The starting design is a nanobody modelled against a bacterial glutaredoxin domain-containing protein, lying across one of the target's helices and the neighbouring loop and strands. Every structure and outcome here is computed, so statements about binding describe the predicted quality of an interface, with no experiment behind them.

The target sequence: MRITMVKKKLRDGSDCRKCEEVTEYLRGRGLWERIDEVIWAEEGNPDSPGVILGERLGVERAPFFVVRDDAGEVVYTSVLQLAQRLGQSVSTADRARDVDPDDVGGI

The starting nanobody: QWQLVESGGGLVQAGGSLRLSCTASGFTLSYLLMGWYRQTAGNEREWVAFIRTTGRASYADSVKGRFTISRDNAKNTVYLQMNSLKPEDTAVYYCAAFDDDTVTLSWGQGTPVTVSS

Folding the sequences together gives this model.
Amino acid sequence: MRITMVKKKLRDGSDCRKCEEVTEYLRGRGLWERIDEVIWAEEGNPDSPGVILGERLGVERAPFFVVRDDAGEVVYTSVLQLAQRLGQSVSTADRARDVDPDDVGGI
Amino acid sequence: QWQLVESGGGLVQAGGSLRLSCTASGFTLSYLLMGWYRQTAGNEREWVAFIRTTGRASYADSVKGRFTISRDNAKNTVYLQMNSLKPEDTAVYYCAAFDDDTVTLSWGQGTPVTVSS
Repeated sequence: MRITMVKKKLRDGSDCRKCEEVTEYLRGRGLWERIDEVIWAEEGNPDSPGVILGERLGVERAPFFVVRDDAGEVVYTSVLQLAQRLGQSVSTADRARDVDPDDVGGI
Repeated sequence: QWQLVESGGGLVQAGGSLRLSCTASGFTLSYLLMGWYRQTAGNEREWVAFIRTTGRASYADSVKGRFTISRDNAKNTVYLQMNSLKPEDTAVYYCAAFDDDTVTLSWGQGTPVTVSS
């Protein structure tokens, strides 16, 4: 199993707000070490790896996760769905917070 | 195995030019997104230029009009021509290759560039 996180990097070099929140969630749950690679959607660069990957997968928002294994490739646009895939329990309150939209622009 | 090897870095005076090369071994870069990043001490790597398999290139605003990325698929090599160099261009320059099909990003070892005023 290989897990790639796609994050958006803003023009000023900072992570997008949602990307920071999701990263902190993963660290707080001890799941950050399960992320094998971070790939960036660079704001202002339509040819960045994160943008190209999002185009292929039909994903318009960051962050998202690509999980690859023997069965194939699965995309998660919710960190809670990823956490469940990794065997974590997810409460109803966690799910309610995860649906809060944070559109920082397209990838 | 898979390797990206950068070359062409060095010391140059402001206003000068350098040409960086990145040669792939163990894989063929003709079907990959290729790019250059740079990094200064204490900062994250920042993108400089990308070139698609079609030859379409994109540049960071800070280098537009001064830098040109190109590819020579017959030599399995990507170039970064850097003209009108400024002291703020001083960094370690990294070659990167992205395979969208396997979601794989590969890095070279980096080549240092110093632009003196």

Residues are numbered sequentially along each chain, not by an antibody scheme. At the centre, binder L33, F50 and F98 gather around target P49, within a hydrophobic patch that includes I39, I52 and L53. In CDR2, binder R52, R56 and S58 make polar contacts with target D47. In CDR3, binder D100 pairs with target R56, V103 rests against target T4, L53 and R68, and L105 covers target I39. The framework joins in, with binder W47 against target E42 and N45, and binder E44 and D61 forming salt bridges to target K9 and R11.

What happens if the first step makes the binder mutations L33->E + R56->K? Predicted affinity is far lower, and the nanobody cannot be placed reliably on the target. Binder L33 lies against target D47, P49 and I52, so glutamate would bring a negative charge between an acid and a nonpolar surface. Lysine keeps the positive charge that binder R56 offers target D47 and looks milder, but the two effects are not separated. The starting design remains the current lead.

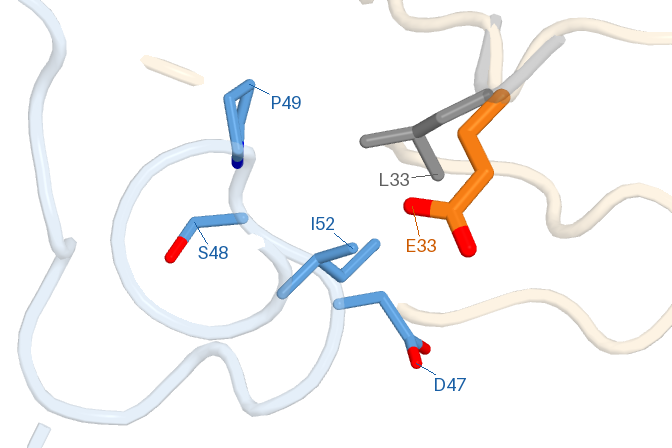
L33->E, laid onto the earlier pose, with the old side chain gray, the new one orange and target D47, S48, P49 and I52 blue. These views use one predicted model apiece and draw its polar contacts as dashes; the text follows the consensus of the predictions, so the two can differ.

How does R52->S + D100->V compare? It ranks about the same and is not kept. Serine gives up the arginine's salt bridges to target D47 and E55 and its hydrogen bond to the P46 backbone, and binder S58 also loses D47. Valine forfeits the salt bridge to target R56 but keeps the backbone hydrogen bond and adds contact with target L53. A loss and a gain may be cancelling, though this pair alone cannot show that.

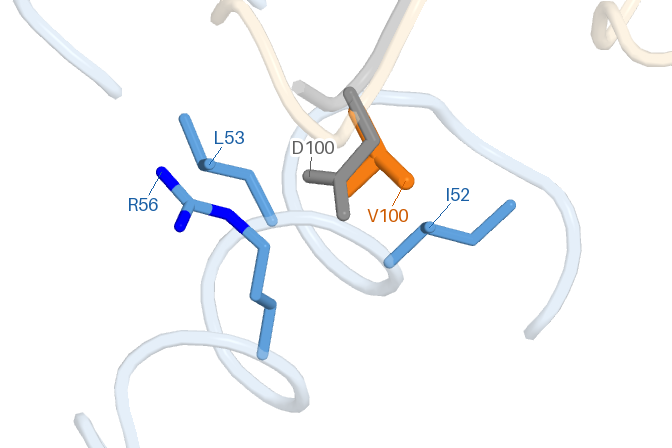
D100->V beside target I52, L53 and R56.

What about an aromatic ring in CDR3, through L105->F? The mutation is expected to hurt badly. Leucine sits against target I39, whereas the phenylalanine variant has no dependable binding arrangement. A plausible reading is that the larger, rigid ring does not fit the space leucine fills.

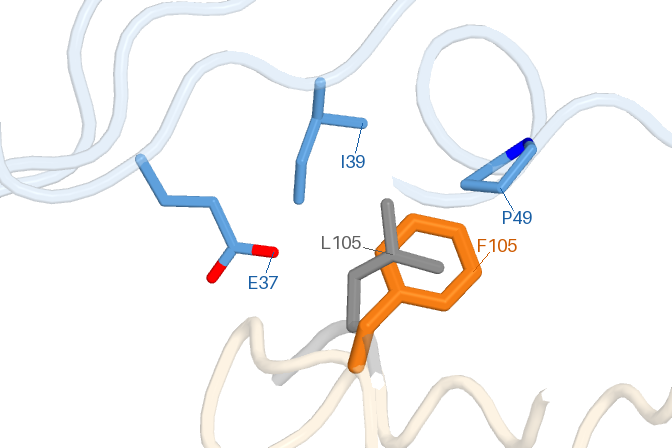
L105->F with target E37, I39 and P49.

Where does D101->Y leave the design? Predicted affinity is essentially unchanged, and the current lead stays. Either residue forms a hydrogen bond to target R68 through its backbone, which may explain why such different side chains are tolerated. Nearby, the salt bridges from binder R52 to target E55 and from binder D100 to target R56 disappear without a clear net cost.

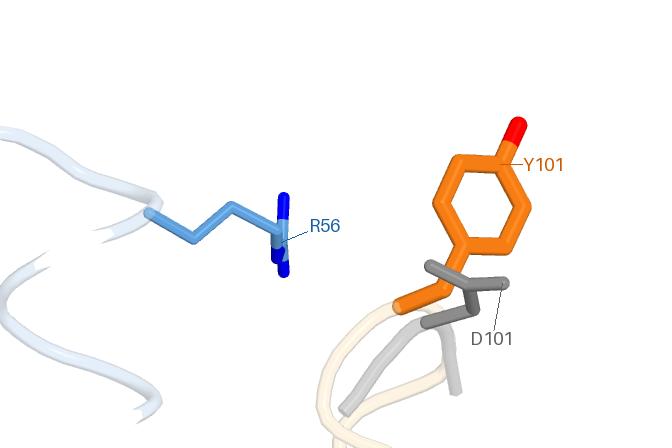
D101->Y near target R56.

Suppose one hydrophobic residue replaces another, as in F50->I? The variant ranks worse, and its placement becomes uncertain. The binder's phenylalanine spreads over target D47, S48 and P49, and the smaller, branched isoleucine probably cannot reproduce that broad, flat surface.

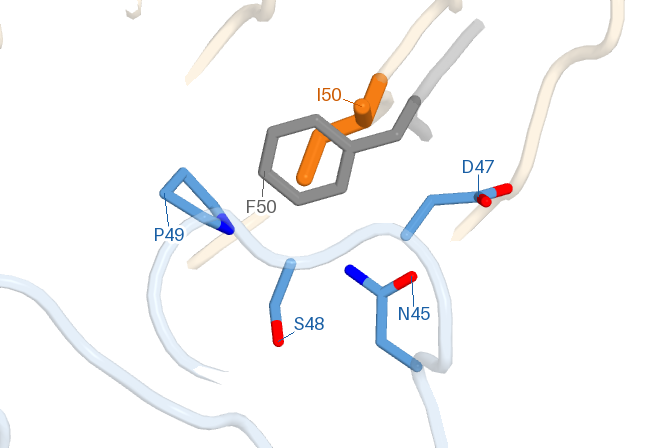
F50->I facing target N45, D47, S48 and P49.

What comes of L33->W + L105->H? The pair is computed to be strongly unfavorable, with no trustworthy model of the complex. Tryptophan may crowd target D47, P49 and I52, while histidine offers target I39 a polar ring in place of an aliphatic chain. Either mutation, or both, could be responsible.

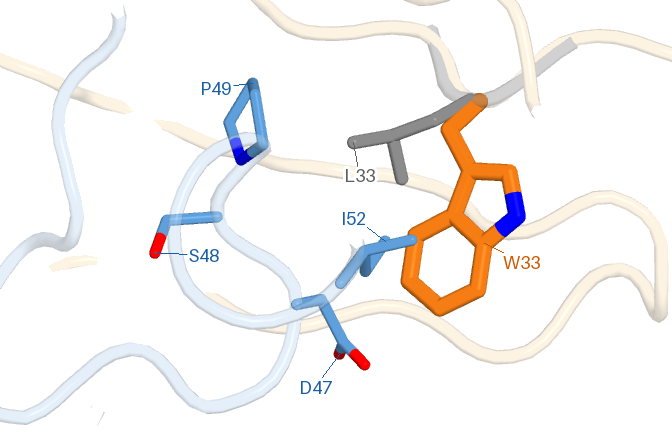
L33->W, overlaid on the earlier pose, with target D47, S48, P49 and I52.

How does the design respond to D100->T? It ranks better, and this variant becomes the current lead. Threonine keeps the contact with target I52 and the backbone hydrogen bond to target R56, while losing the salt bridge and packing with that arginine. Elsewhere, binder Y37 gains a hydrogen bond to target E42, and binder S58 meets target P46. The charge at binder position 100 thus seems dispensable, perhaps because a neutral side chain is easier to bury beside the nonpolar face of the helix.

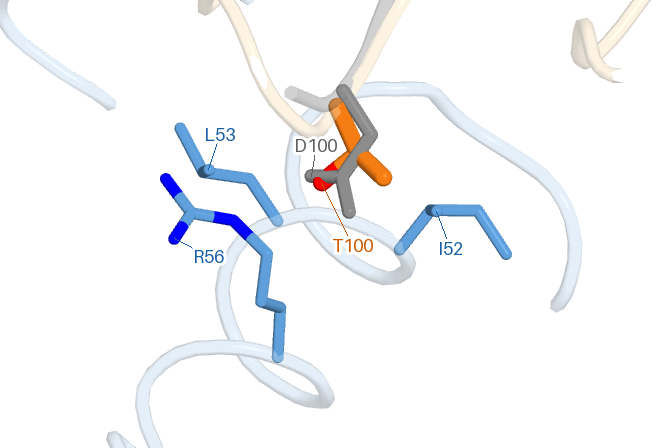
D100->T alongside target I52, L53 and R56.

With threonine carried forward, what does A57->W + F98->V do? Predicted affinity is much lower, and no convincing complex emerges. Binder F98 spans target I39, P49 and L53, so valine would probably leave a gap in the middle of the interface. Binder A57 only grazes target D47, but a bulky tryptophan there could cause trouble of its own.

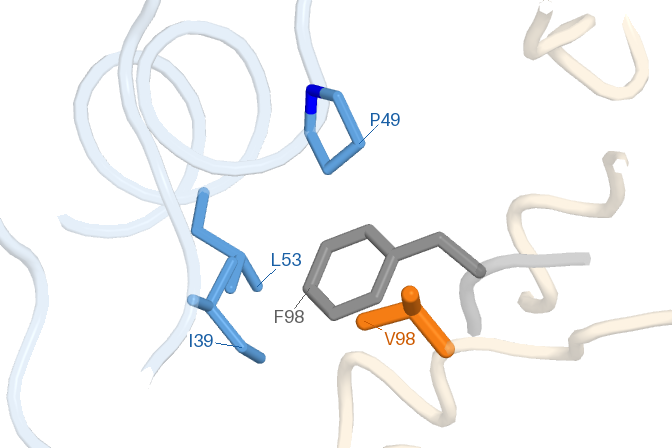
F98->V among target I39, P49 and L53.

And if the step is T100->P + L105->I? It ranks far worse, leaving the binding geometry unresolved. Proline restricts the backbone and has no amide hydrogen, so it may distort the stretch of CDR3 that bonds to target R56. Isoleucine branches closer to the backbone than leucine and may meet target I39 less well. Their shares of the loss are unknown.

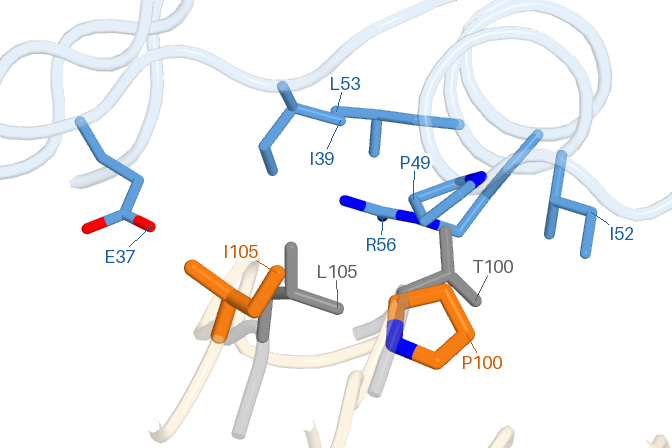
T100->P + L105->I with target E37, I39, P49, I52, L53 and R56.

Does reversing a charge with D101->R change anything? The mutation is computed to be roughly neutral and is not retained. The backbone hydrogen bond to target R68 persists, while binder S58 slips away from target P46. With aspartate, tyrosine and arginine all tolerated, charge seems to matter little at this binder position.

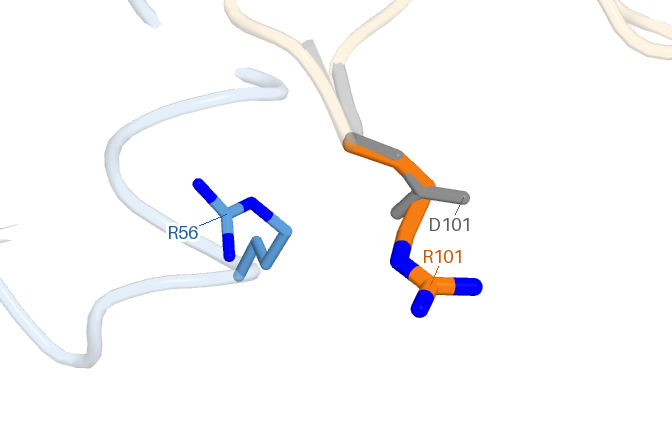
D101->R near target R56.

What difference does one extra carbon make, in V103->L? Predicted affinity is far lower. Leucine still touches target L53 and R68 and now reaches V66, but it loses valine's contact with target T4 and the backbone hydrogen bond to target R2. The longer side chain appears to shift this part of CDR3 from its seat on the strands, so even a conservative exchange can be costly.

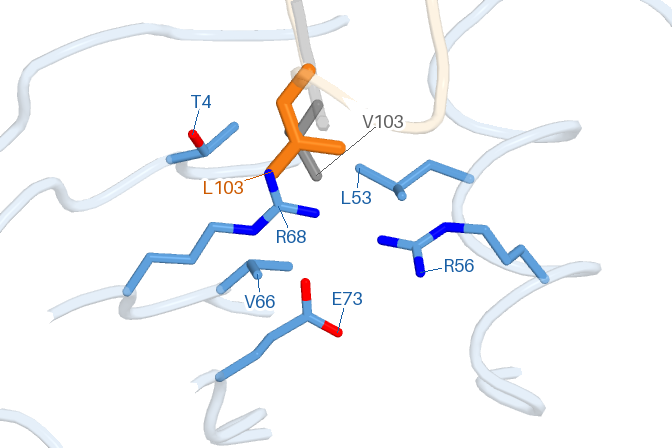
V103->L amid target T4, L53, R56, V66, R68 and E73.

Next door, how does T102->N fare? It ranks worse. In the current lead, threonine only brushes target R2 and R68, and asparagine brushes R68 alone, while binder T100 actually gains contact with target L53 and R56. These contacts do not explain the decline.

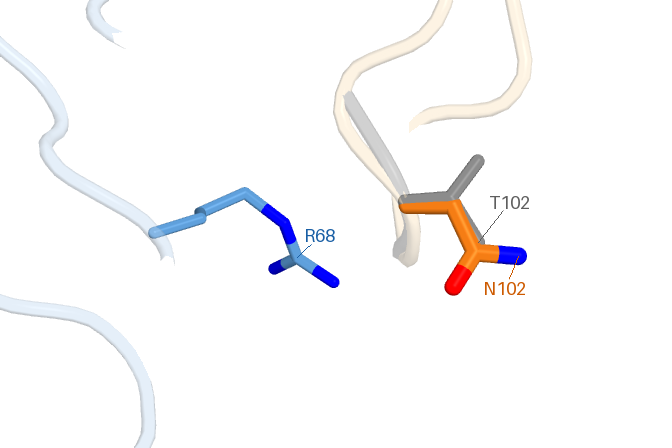
T102->N next to target R68.

What should we expect from T102->E + V103->S? Together they are expected to hurt greatly, and the nanobody has no well-defined position. Serine removes the nonpolar bulk that valine sets against target T4, L53 and R68. Glutamate might seem a natural partner for target R2 or R68, but any such attraction fails to rescue the pair, and its own effect is not isolated.

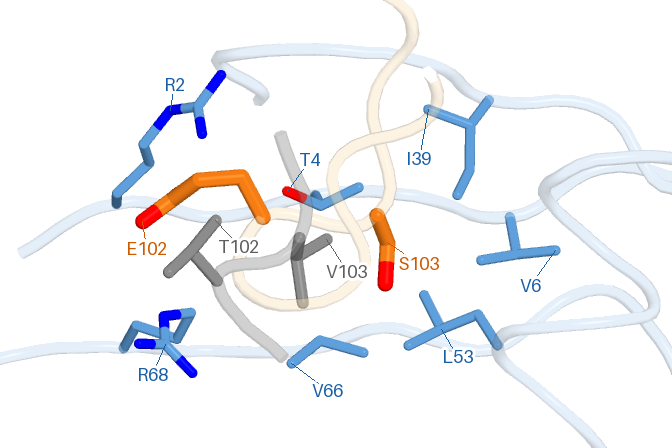
T102->E + V103->S, placed on the earlier pose, with target residues including R2, T4, L53 and R68.

Where does T100->V + D101->Y land? Predicted affinity is higher, making this the current lead. Valine swaps threonine's hydroxyl for a methyl and extends the packing from target I52 to L53 and R56, keeping the backbone hydrogen bond. Tyrosine retains the bond to target R68, and now also lies against target R56 and forms a backbone hydrogen bond with it. Each residue appears in an earlier step with no net gain, so they may work together here, but neither can take sole credit.

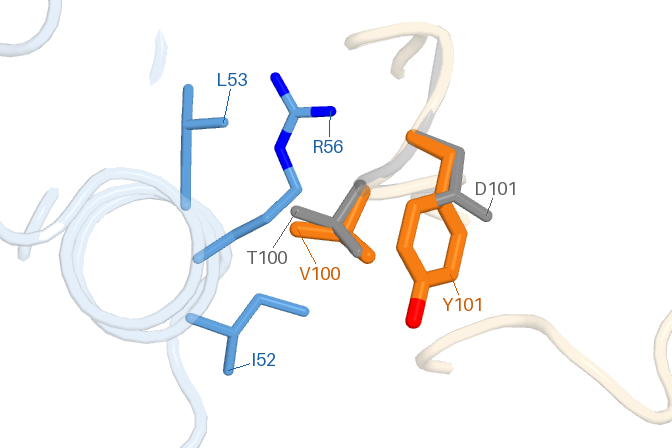
T100->V + D101->Y beside target I52, L53 and R56.

With both in place, what does R52->S do alone? It is computed to be highly unfavorable, and a credible docked arrangement is lost. Serine is too short to replace the arginine's hydrogen bond to the target P46 backbone and has no charge for target D47 and E55. This suggests that valine was masking a cost in the earlier R52->S + D100->V step, although the backgrounds differ.

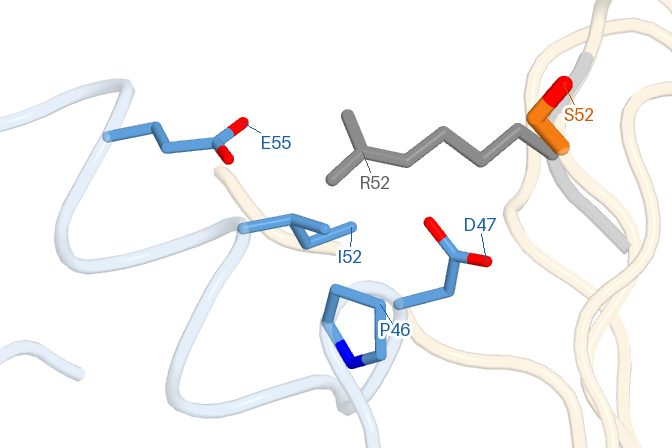
R52->S, superimposed on the earlier pose, with target P46, D47, I52 and E55.

What of L29->I, in CDR1? It ranks level with the current lead and is not adopted. Neither side chain has a lasting contact with the target, which probably accounts for the indifference. Small shifts occur elsewhere: binder W47 gains a hydrogen bond to target E42, while binder Y37 and S58 lose packing against target E42 and P46, respectively.

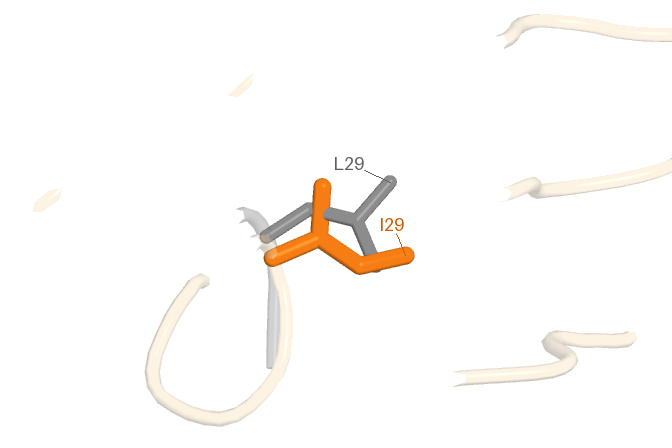
L29->I, with no target residue close enough to be drawn.

The best design overall therefore differs from the start by D100->V + D101->Y, reached by way of threonine at position 100. It ranks far better than the start, and its predicted interface carries moderate confidence.

Its sequence: QWQLVESGGGLVQAGGSLRLSCTASGFTLSYLLMGWYRQTAGNEREWVAFIRTTGRASYADSVKGRFTISRDNAKNTVYLQMNSLKPEDTAVYYCAAFDVYTVTLSWGQGTPVTVSS

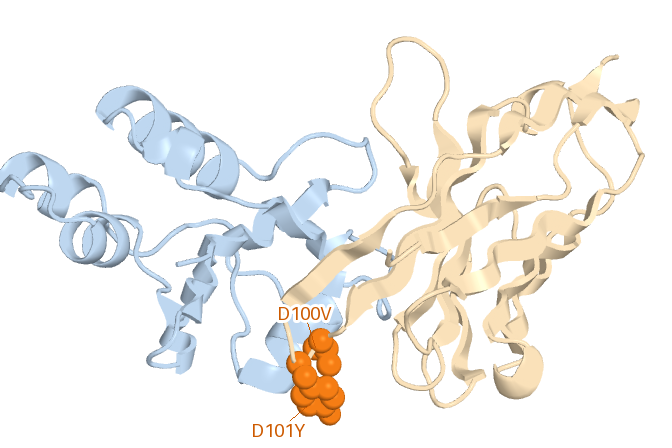
The whole final complex, with the target pale blue, the binder pale orange and the side chains changed by D100->V + D101->Y as orange spheres.

So what does this target want from a binder? The predictions favor closely fitted hydrophobic side chains over target I39, P49, I52 and L53: leucine at binder positions 33 and 105, phenylalanine at 50 and 98, and valine at 103. Single mutations support the choices at 50, 103 and 105, while the evidence for 33 and 98 comes from paired mutations. Beside this core, they favor arginine at binder position 52, facing target D47 and E55, and a small, neutral, branched residue at 100, best seen as valine together with tyrosine at 101 against target R56. Threonine is preferred to asparagine at binder position 102, whereas 101 accepts varied side chains. What the predictions discourage is removing the charge of binder R52, bringing polar groups into the core, or changing the size and shape of its side chains, even when the replacement is just as hydrophobic.